# Editing a minibinder against a Roseobacteraceae DUF3775 protein

The target is a DUF3775 domain-containing protein from Roseobacteraceae.

Target sequence: MTDSRKNSEPITRGIVNALTAAEGVVAAFANAERAGVLNEEQFEHLSNLRRGELSAENFSRDWIATLRDLASSLEPAILGETQTWFVHDECDMSGGHEESATTEQGDALIWLRSSFKNLADRLSDVVKLQNAEELARELKK

Starting binder: MSSMSIFPEKFRDFFRKIKKELEESVDDGKKFDLKEFEEKFDEFLSEQRKREDKEKDHDKKDREDRRRLRRIILKIIAEAILFLIKKYLKD

Predicted complex (target, then binder):
Amino acid sequence: MTDSRKNSEPITRGIVNALTAAEGVVAAFANAERAGVLNEEQFEHLSNLRRGELSAENFSRDWIATLRDLASSLEPAILGETQTWFVHDECDMSGGHEESATTEQGDALIWLRSSFKNLADRLSDVVKLQNAEELARELKK
Amino acid sequence: MSSMSIFPEKFRDFFRKIKKELEESVDDGKKFDLKEFEEKFDEFLSEQRKREDKEKDHDKKDREDRRRLRRIILKIIAEAILFLIKKYLKD
């Protein structure tokens, strides 16, 4: 076949998508820094969580999990920026519902959490594409 | 402070360059040179470390701690991308 120079287009496109997601994380992180929502104590805990696993080989297996852990670690801060109140029906004290809203600071944290999740998902997509291509090659043998 | 936002901009610009090279390898059939990429990646990280060290000499302690966390998070992202690219081209 004349395509010995051709990279796998699905895998390469997947890596491009992961790089786009990485740009999204950079933007969300810069926004969170500008909004003043990043807390030294919270980020100190995050950095220590993975320090013992920052060896070259072990980290390559766990990057997706690390990003998902980073996203989950933001939940307490997001909850702290969420205000909740109860709205009663004016004519029925037994009726009503709960309403909530996030602060502008909470929105920055939600964006950051979403960016970590998105990057993890795009990395996972590439792994799945690699597995699918390996299976396809084995079936053709 | 505007110096706090410069570090993320340099990562964004670097990621965009890599993305363009990968797109060219698919669209135009150009080879993606993994060895050149690894050298550029290492050089980029070294330059960001030097820039960060220079800024540390001028910053307050609490900004230093935030910069340390930013470095760790961005390194995790960068290493995940590096691992993925190396695996794709070595298989």

All structures here are computer models, and the effects on binding are predicted from them rather than measured.

## Helix 3 and the surface around target W63

We begin with a mutant carrying E79L and L84M, both in the binder's third helix. In the starting design, E79 rests against target W63, and L84 sits among target I15, L123 and V126.

The pair is predicted to be strongly deleterious. M84 keeps the leucine's partners, while L79 leaves W63 for target L54 and S55. That makes position 79 the likelier culprit, though neither edit is tested alone.

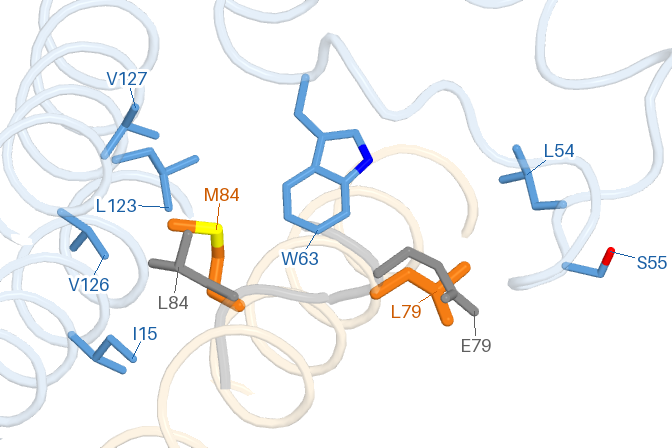
Binder edits L84M and E79L near target I15, L54, S55, W63, L123 and V126, with old side chains gray, new ones orange and target residues blue. These views use one predicted model apiece and draw its polar contacts as dashes; the text goes by what most predictions agree on, which may be fewer bonds.

Still working from the starting design, we try I72T and I81T. I72 lies against target S47, and I81 against target A18 and L19.

This mutant is a far poorer predicted binder. T72 has no consistent partner, and T81 keeps only L19. Threonine is smaller and more polar than isoleucine, so the helix probably offers too little nonpolar surface.

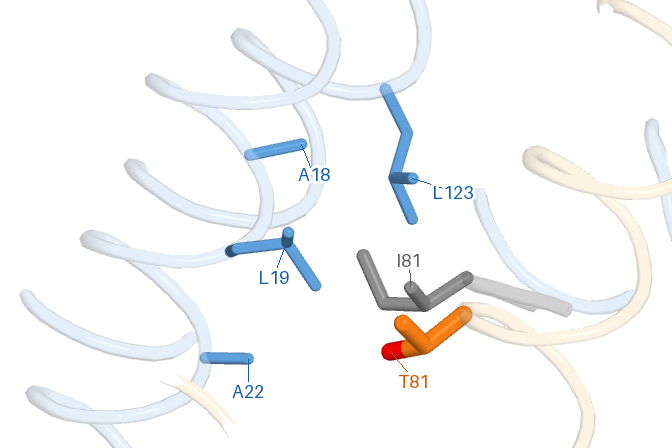
Binder edit I81T with target A18, L19, A22 and L123.

## Helix 1 along the target's first helix

Next come K19R and E23D. Binder K19 stretches across target V16 and L19, hydrogen-bonds to target T20 and forms a salt bridge with target E23. The binder's own E23 leans on target V16.

These edits are expected to hurt badly. The binder can no longer be placed reliably, so we have no new contacts to read. Both charges are preserved, which suggests that length or shape matters at one or both sites.

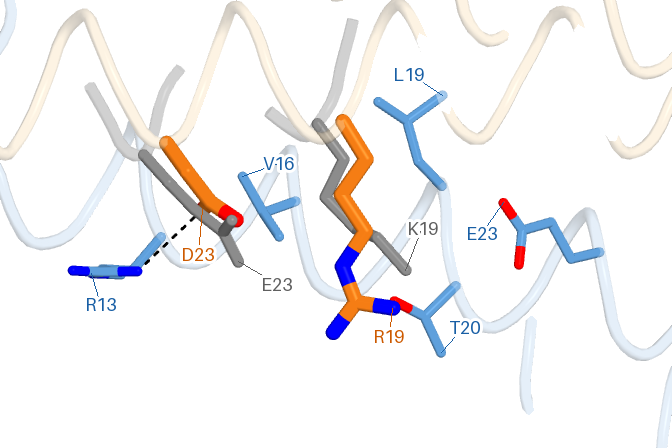
Binder edits K19R and E23D with target R13, V16, L19, T20 and E23.

On the same helix, take F15Y with L22I. F15 covers target L19, A22 and E23, while L22 nestles against target T12, I15 and V16.

The combination is predicted to be highly deleterious. Y15 trades E23 for target V26, I22 retains only V16, and binder D27 loses its salt bridge to target R13. The added hydroxyl, or the branch near the backbone, may keep the helices from lying snugly together.

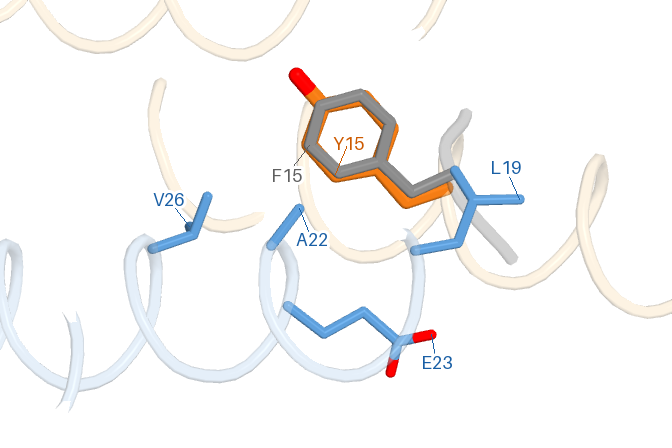
Binder edit F15Y with target L19, A22, E23 and V26.

## The ends and edges of the interface

Now consider K50E, R70Y, F83T and Y88F. K50, in helix 2, makes no regular contact. R70 lies on target F29 and pairs with target E33, F83 touches target S60, and Y88 touches target I11.

Here we have a better predicted binder, and it becomes the current lead, with all four edits carried forward. F88 settles against target V126, V127 and Q130, and T83 meets target A56 and F59. Neither E50 nor Y70 has a regular partner, but binder K87 now reaches target A56, and the backbone of binder K90 hydrogen-bonds to target N7. A ring without a hydroxyl plausibly suits those valines, although the credit belongs to the group.

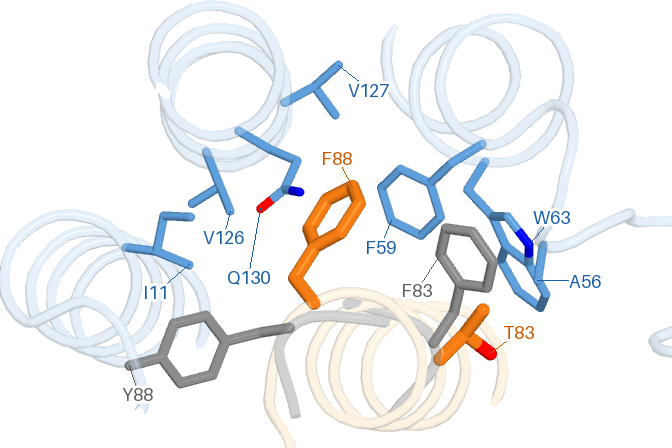
Binder edits Y88F and F83T with target I11, A56, F59, W63, V126, V127 and Q130.

M4I and K30E both fall in binder loops. M4 only grazes target E33, and K30 has no lasting partner.

The mutant is a poorer predicted binder than the current lead. I4 still grazes E33, and E30 brushes target N7. Elsewhere, binder K90 loses its hydrogen bond and binder I72 leaves target L46, but the edited residues' own contacts do not explain the decline.

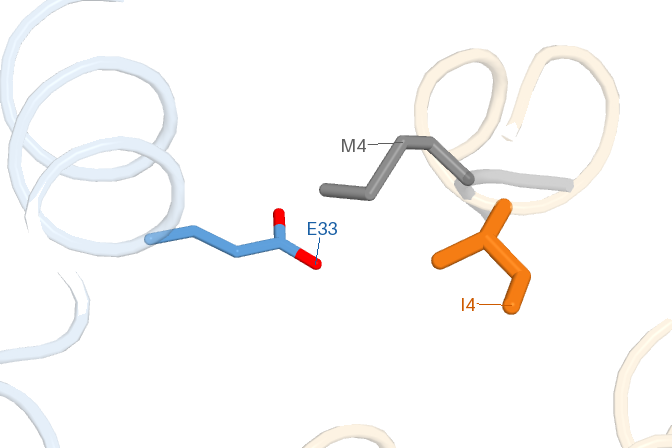
Binder edit M4I beside target E33.

We return to helix 3 with L69Y, I81M, K87W and F88Y. L69 touches target F29 and L38, and I81 touches target L19. K87 hydrogen-bonds to the backbone of target A56, and F88 occupies the patch around target V126.

Together they are expected to hurt. Y69 loses its partners, M81 adds target A18 and L123, and W87 spreads over target A56, S60 and Q130 without the hydrogen bond. Y88 swings away to hydrogen-bond with target N7, S8 and T12. Those bonds may not repay the nonpolar contact given up at 69 and 88.

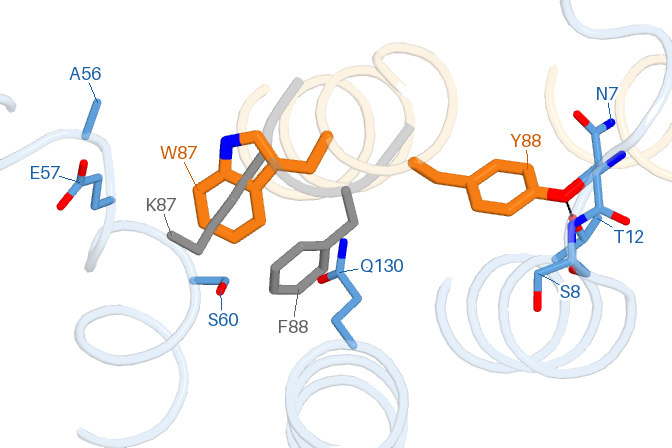
Binder edits F88Y and K87W with target N7, S8, T12, A56, E57, S60 and Q130.

The next mutant combines K19F, R68Y, A80G and K90Y. K19 has its polar links to target T20 and E23, and R68 a salt bridge to target E40. A80 fits against target F59 and W63, while K90 meets target S4 and N7.

The set is predicted to be severely deleterious, and no dependable complex emerges. Phenylalanine cannot supply the lysine's polar bonds, and glycine tends to loosen a helix. Either could contribute, as could the lost charge at 68.

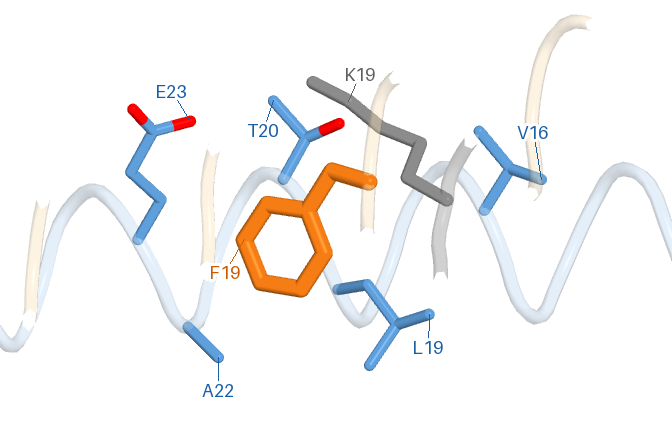
Binder edit K19F with target V16, L19, T20, A22 and E23.

## The length of helix 3 and its neighbours

What about I6A, R68F, I72A and I81L? I6 stays clear of the target, R68 pairs with target E40, I72 touches target L46, and I81 touches target L19.

The result is a poorer predicted binder. A6 remains uninvolved, F68 moves to target R50, and A72 hardly reaches that same arginine. L81 keeps L19 and adds target A18. The lost salt bridge and the smaller side chain at 72 are reasonable suspects.

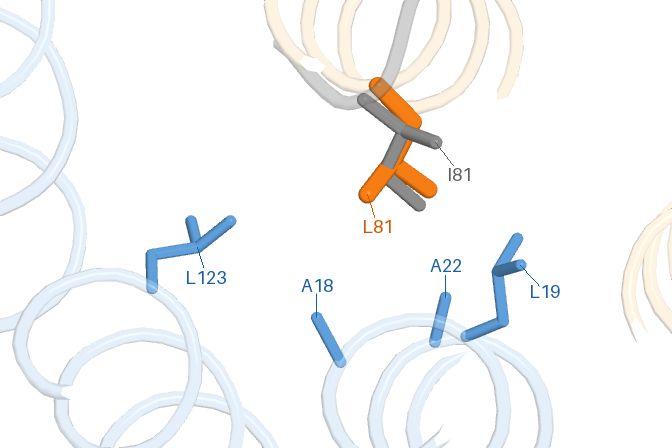
Binder edit I81L with target A18, L19, A22 and L123.

Now we try E79P and L89F. In the current lead, E79 touches target W63 and forms a salt bridge with target R51. L89, just past the helix, lies against target N7 and I15.

This pair is expected to hurt. P79 keeps W63 but cannot pair with R51, and F89 only skims target K6, N7 and T12. Proline may also strain the helix, and the larger ring seems to fit less closely than leucine.

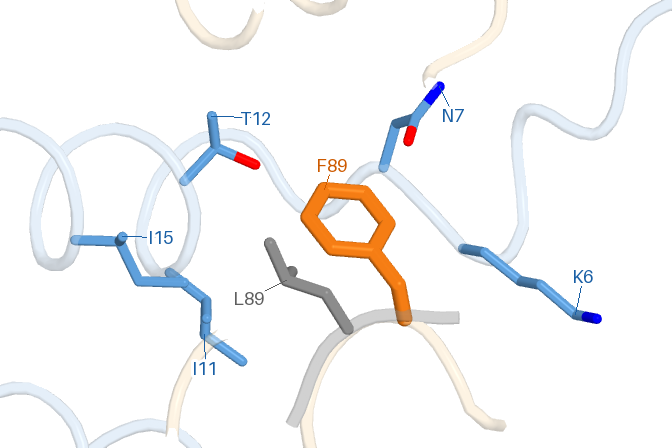
Binder edit L89F with target K6, N7, I11, T12 and I15.

Our next mutant pairs I76F with L84M. I76 rests on target W63, and L84 on target I15, F59 and V126.

The change is predicted to be neutral, so the current lead stands. F76 reaches beyond W63 to target L46, L54, T66 and L67, while M84 adds target L123. There seems to be room for both, yet the wider contact brings no predicted gain. Methionine's apparent tolerance here also strengthens our earlier suspicion of E79L.

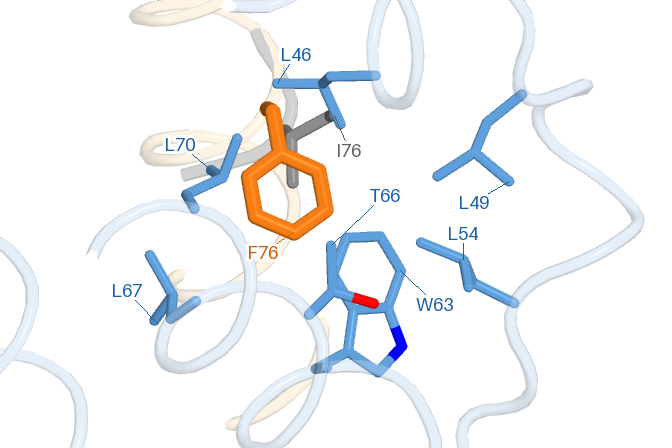
Binder edit I76F with target L46, L49, L54, W63, T66, L67 and L70.

Then come F11Y, R16H, K75A and L84N. F11 brushes target V26, and R16 forms a salt bridge with target E23. K75 sits near the similarly charged target R51, and L84 occupies its hydrophobic site by target I15, F59 and V126.

We get a much poorer predicted binder. Y11 still brushes V26, H16 hydrogen-bonds to E23, and A75 has no partner. N84 gains a backbone hydrogen bond to target Q130 but loses I15 and F59, and binder T83 and K87 come away from target A56. A polar amide in this greasy site probably outweighs any relief of repulsion at 75.

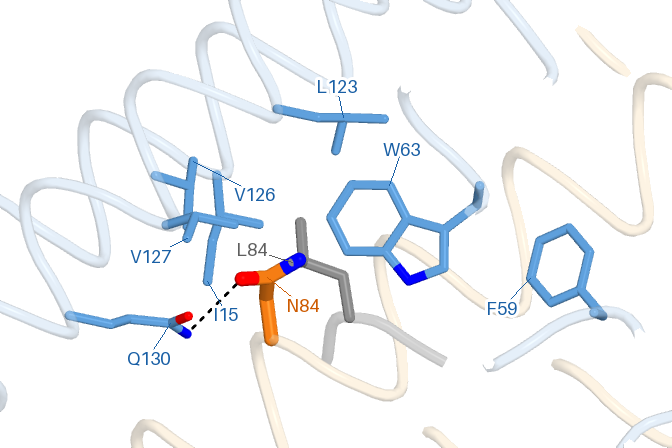
Binder edit L84N with target I15, F59, W63, L123, V126, V127 and Q130.

Consider L69V, L74N, K87R and F88Y. L69 touches target F29 and L38, and L74 touches target V26. K87 holds target A56, and F88 lies against target V126, V127 and Q130.

These edits are predicted to be deleterious. The binder shifts position, with V69 moving to target F43, N74 scarcely reaching V26, and R87 hydrogen-bonding to target Q130 and N131. Y88 again abandons the valines, now for target S8 and I11. The repetition suggests that the hydroxyl steers the ring away from that patch.

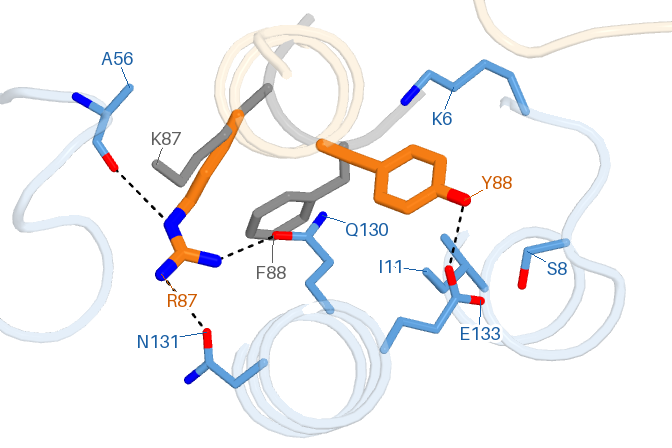
Binder edits F88Y and K87R with target K6, S8, I11, A56, Q130, N131 and E133.

## Helix 1 and its partners on helix 3

We turn to V26I and L82Y. Binder V26, near the end of helix 1, touches target E9 and T12. L82 makes no consistent contact.

The pair is expected to help, and both edits join the current lead. I26 extends to target R13, although binder D27 loses its salt bridge there. Y82 stays off the target, while binder I77 and I81 both gain target A22. The larger side chains may seat the helices more closely, but we cannot separate their contributions.

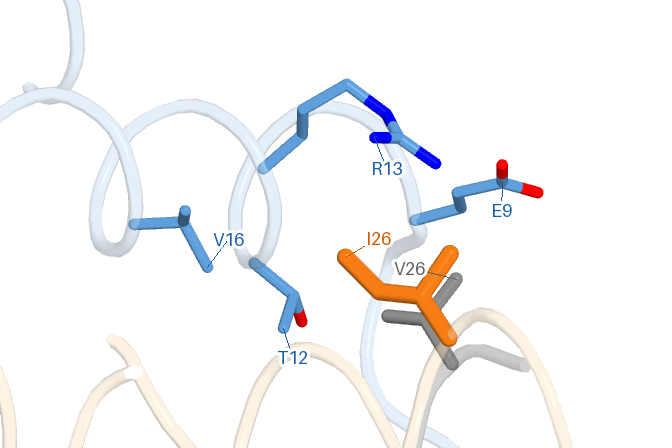
Binder edit V26I with target E9, T12, R13 and V16.

From here we try R16K and K31P. R16 lies against target E23 and forms a salt bridge with it, while K31 sits in a loop without a partner.

This mutant is predicted to be neutral and is not carried forward. K16 still touches E23 but lacks the salt bridge, and P31 makes no regular contact. That bridge appears dispensable, perhaps because binder K19 pairs with the same glutamate.

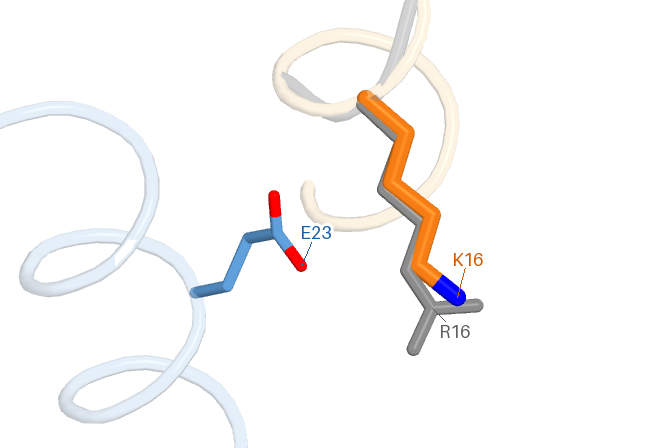
Binder edit R16K beside target E23.

Next are P8R, F11V, I26L and I81A. P8 touches target A30, and F11 brushes target V26. I26 meets target E9, T12 and R13, while I81 fills the space by target A18, L19 and A22.

The predicted effect is strongly deleterious. R8 adds a salt bridge to target E33, and V11 and L26 keep their predecessors' partners. A81, however, hardly reaches L19, and binder F15 loses that leucine too. A cavity at 81 is the likeliest explanation.

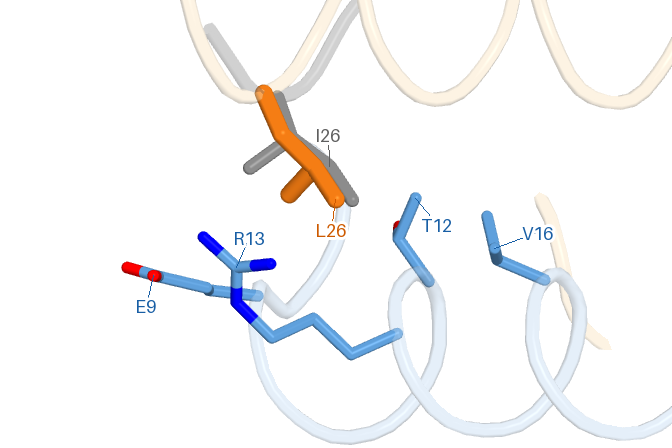
Binder edit I26L with target E9, T12, R13 and V16.

Another mutant brings R16I, K19V, R66Q and F88I. R16 and K19 both pair with target E23, R66 grazes target E33, and F88 covers target V126, V127 and Q130.

It is a far poorer predicted binder, and the model finds no trustworthy placement for it. Target E23 loses both positive partners, and the ring at 88 is gone. Arginine, phenylalanine and valine at 19 have each accompanied this result, which implicates the lysine without isolating it.

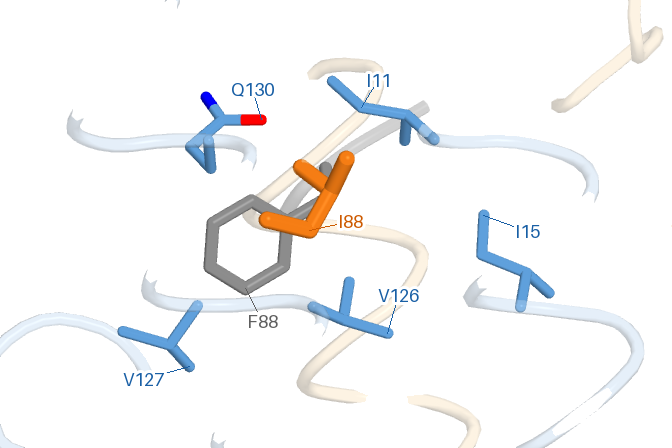
Binder edit F88I with target I11, I15, V126, V127 and Q130.

Now take L22D, F41L, Y70G and L84V. L22 sits against target T12, I15 and V16, and F41 brushes target R51. Y70, in the current lead, touches target F29, and L84 meets target I15, F59, L123 and V126.

We can expect these edits to hurt greatly. Again the complex is too uncertain to show contacts. Aspartate brings a charge to a largely nonpolar site, glycine may weaken helix 3, and valine has less reach than leucine, so several causes are plausible.

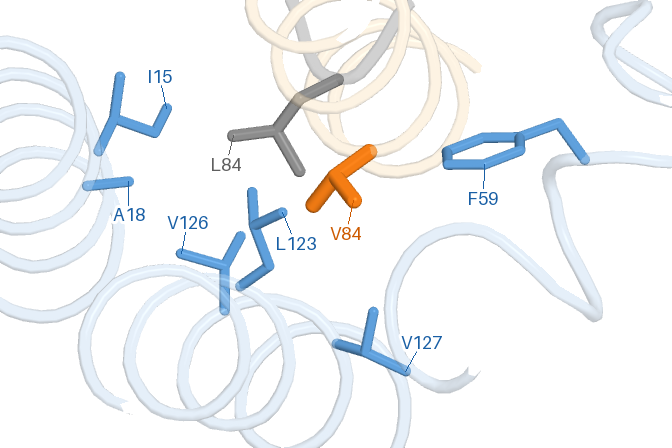
Binder edit L84V with target I15, A18, F59, L123, V126 and V127.

## What this target wants from a binder

The best design carries V26I, K50E, R70Y, L82Y, F83T and Y88F. It is a far better predicted binder than the starting design, and its interface is modelled with confidence.

Final binder: MSSMSIFPEKFRDFFRKIKKELEESIDDGKKFDLKEFEEKFDEFLSEQREREDKEKDHDKKDREDRRRLYRIILKIIAEAIYTLIKKFLKD

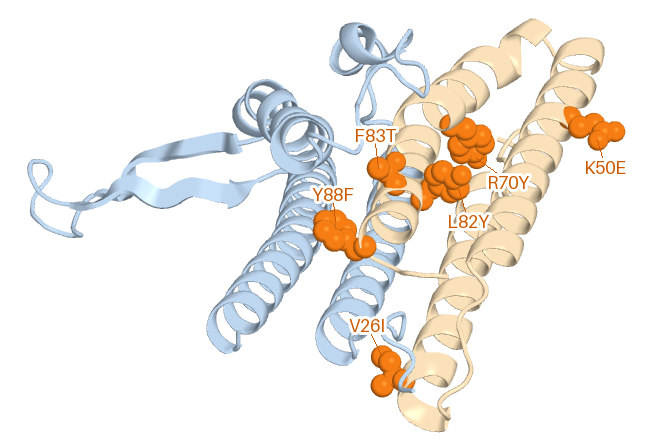
The whole final complex, with the target pale blue, the binder pale orange and side chains that differ from the start as orange spheres.

The predictions favor a mostly hydrophobic face built from helices 1 and 3, though the evidence comes from grouped edits. On helix 1, binder F15, L22 and I26 follow the target's first helix. Lysine at 19 looks especially well matched, crossing target V16 and L19 to reach T20 and E23.

On helix 3, the models favor aliphatic side chains at binder 69, 72, 73, 74 and 77, along the surface that includes target V25, V26, F29, F43 and L46. They favor isoleucine at 81 against target L19, and leucine or perhaps methionine at 84. Small residues at 80 and 83 sit by target W63, and phenylalanine at 88 covers target V126 and V127. At the rim, binder R68 and E79 complement target E40 and R51.

The predictions argue against shrinking the buried side chains or making them polar, replacing K19, returning to tyrosine at 88, and putting glycine or proline inside helix 3. Extra hydrogen bonds, salt bridges or bulk are not in themselves expected to help, especially when nonpolar contact is lost along the way.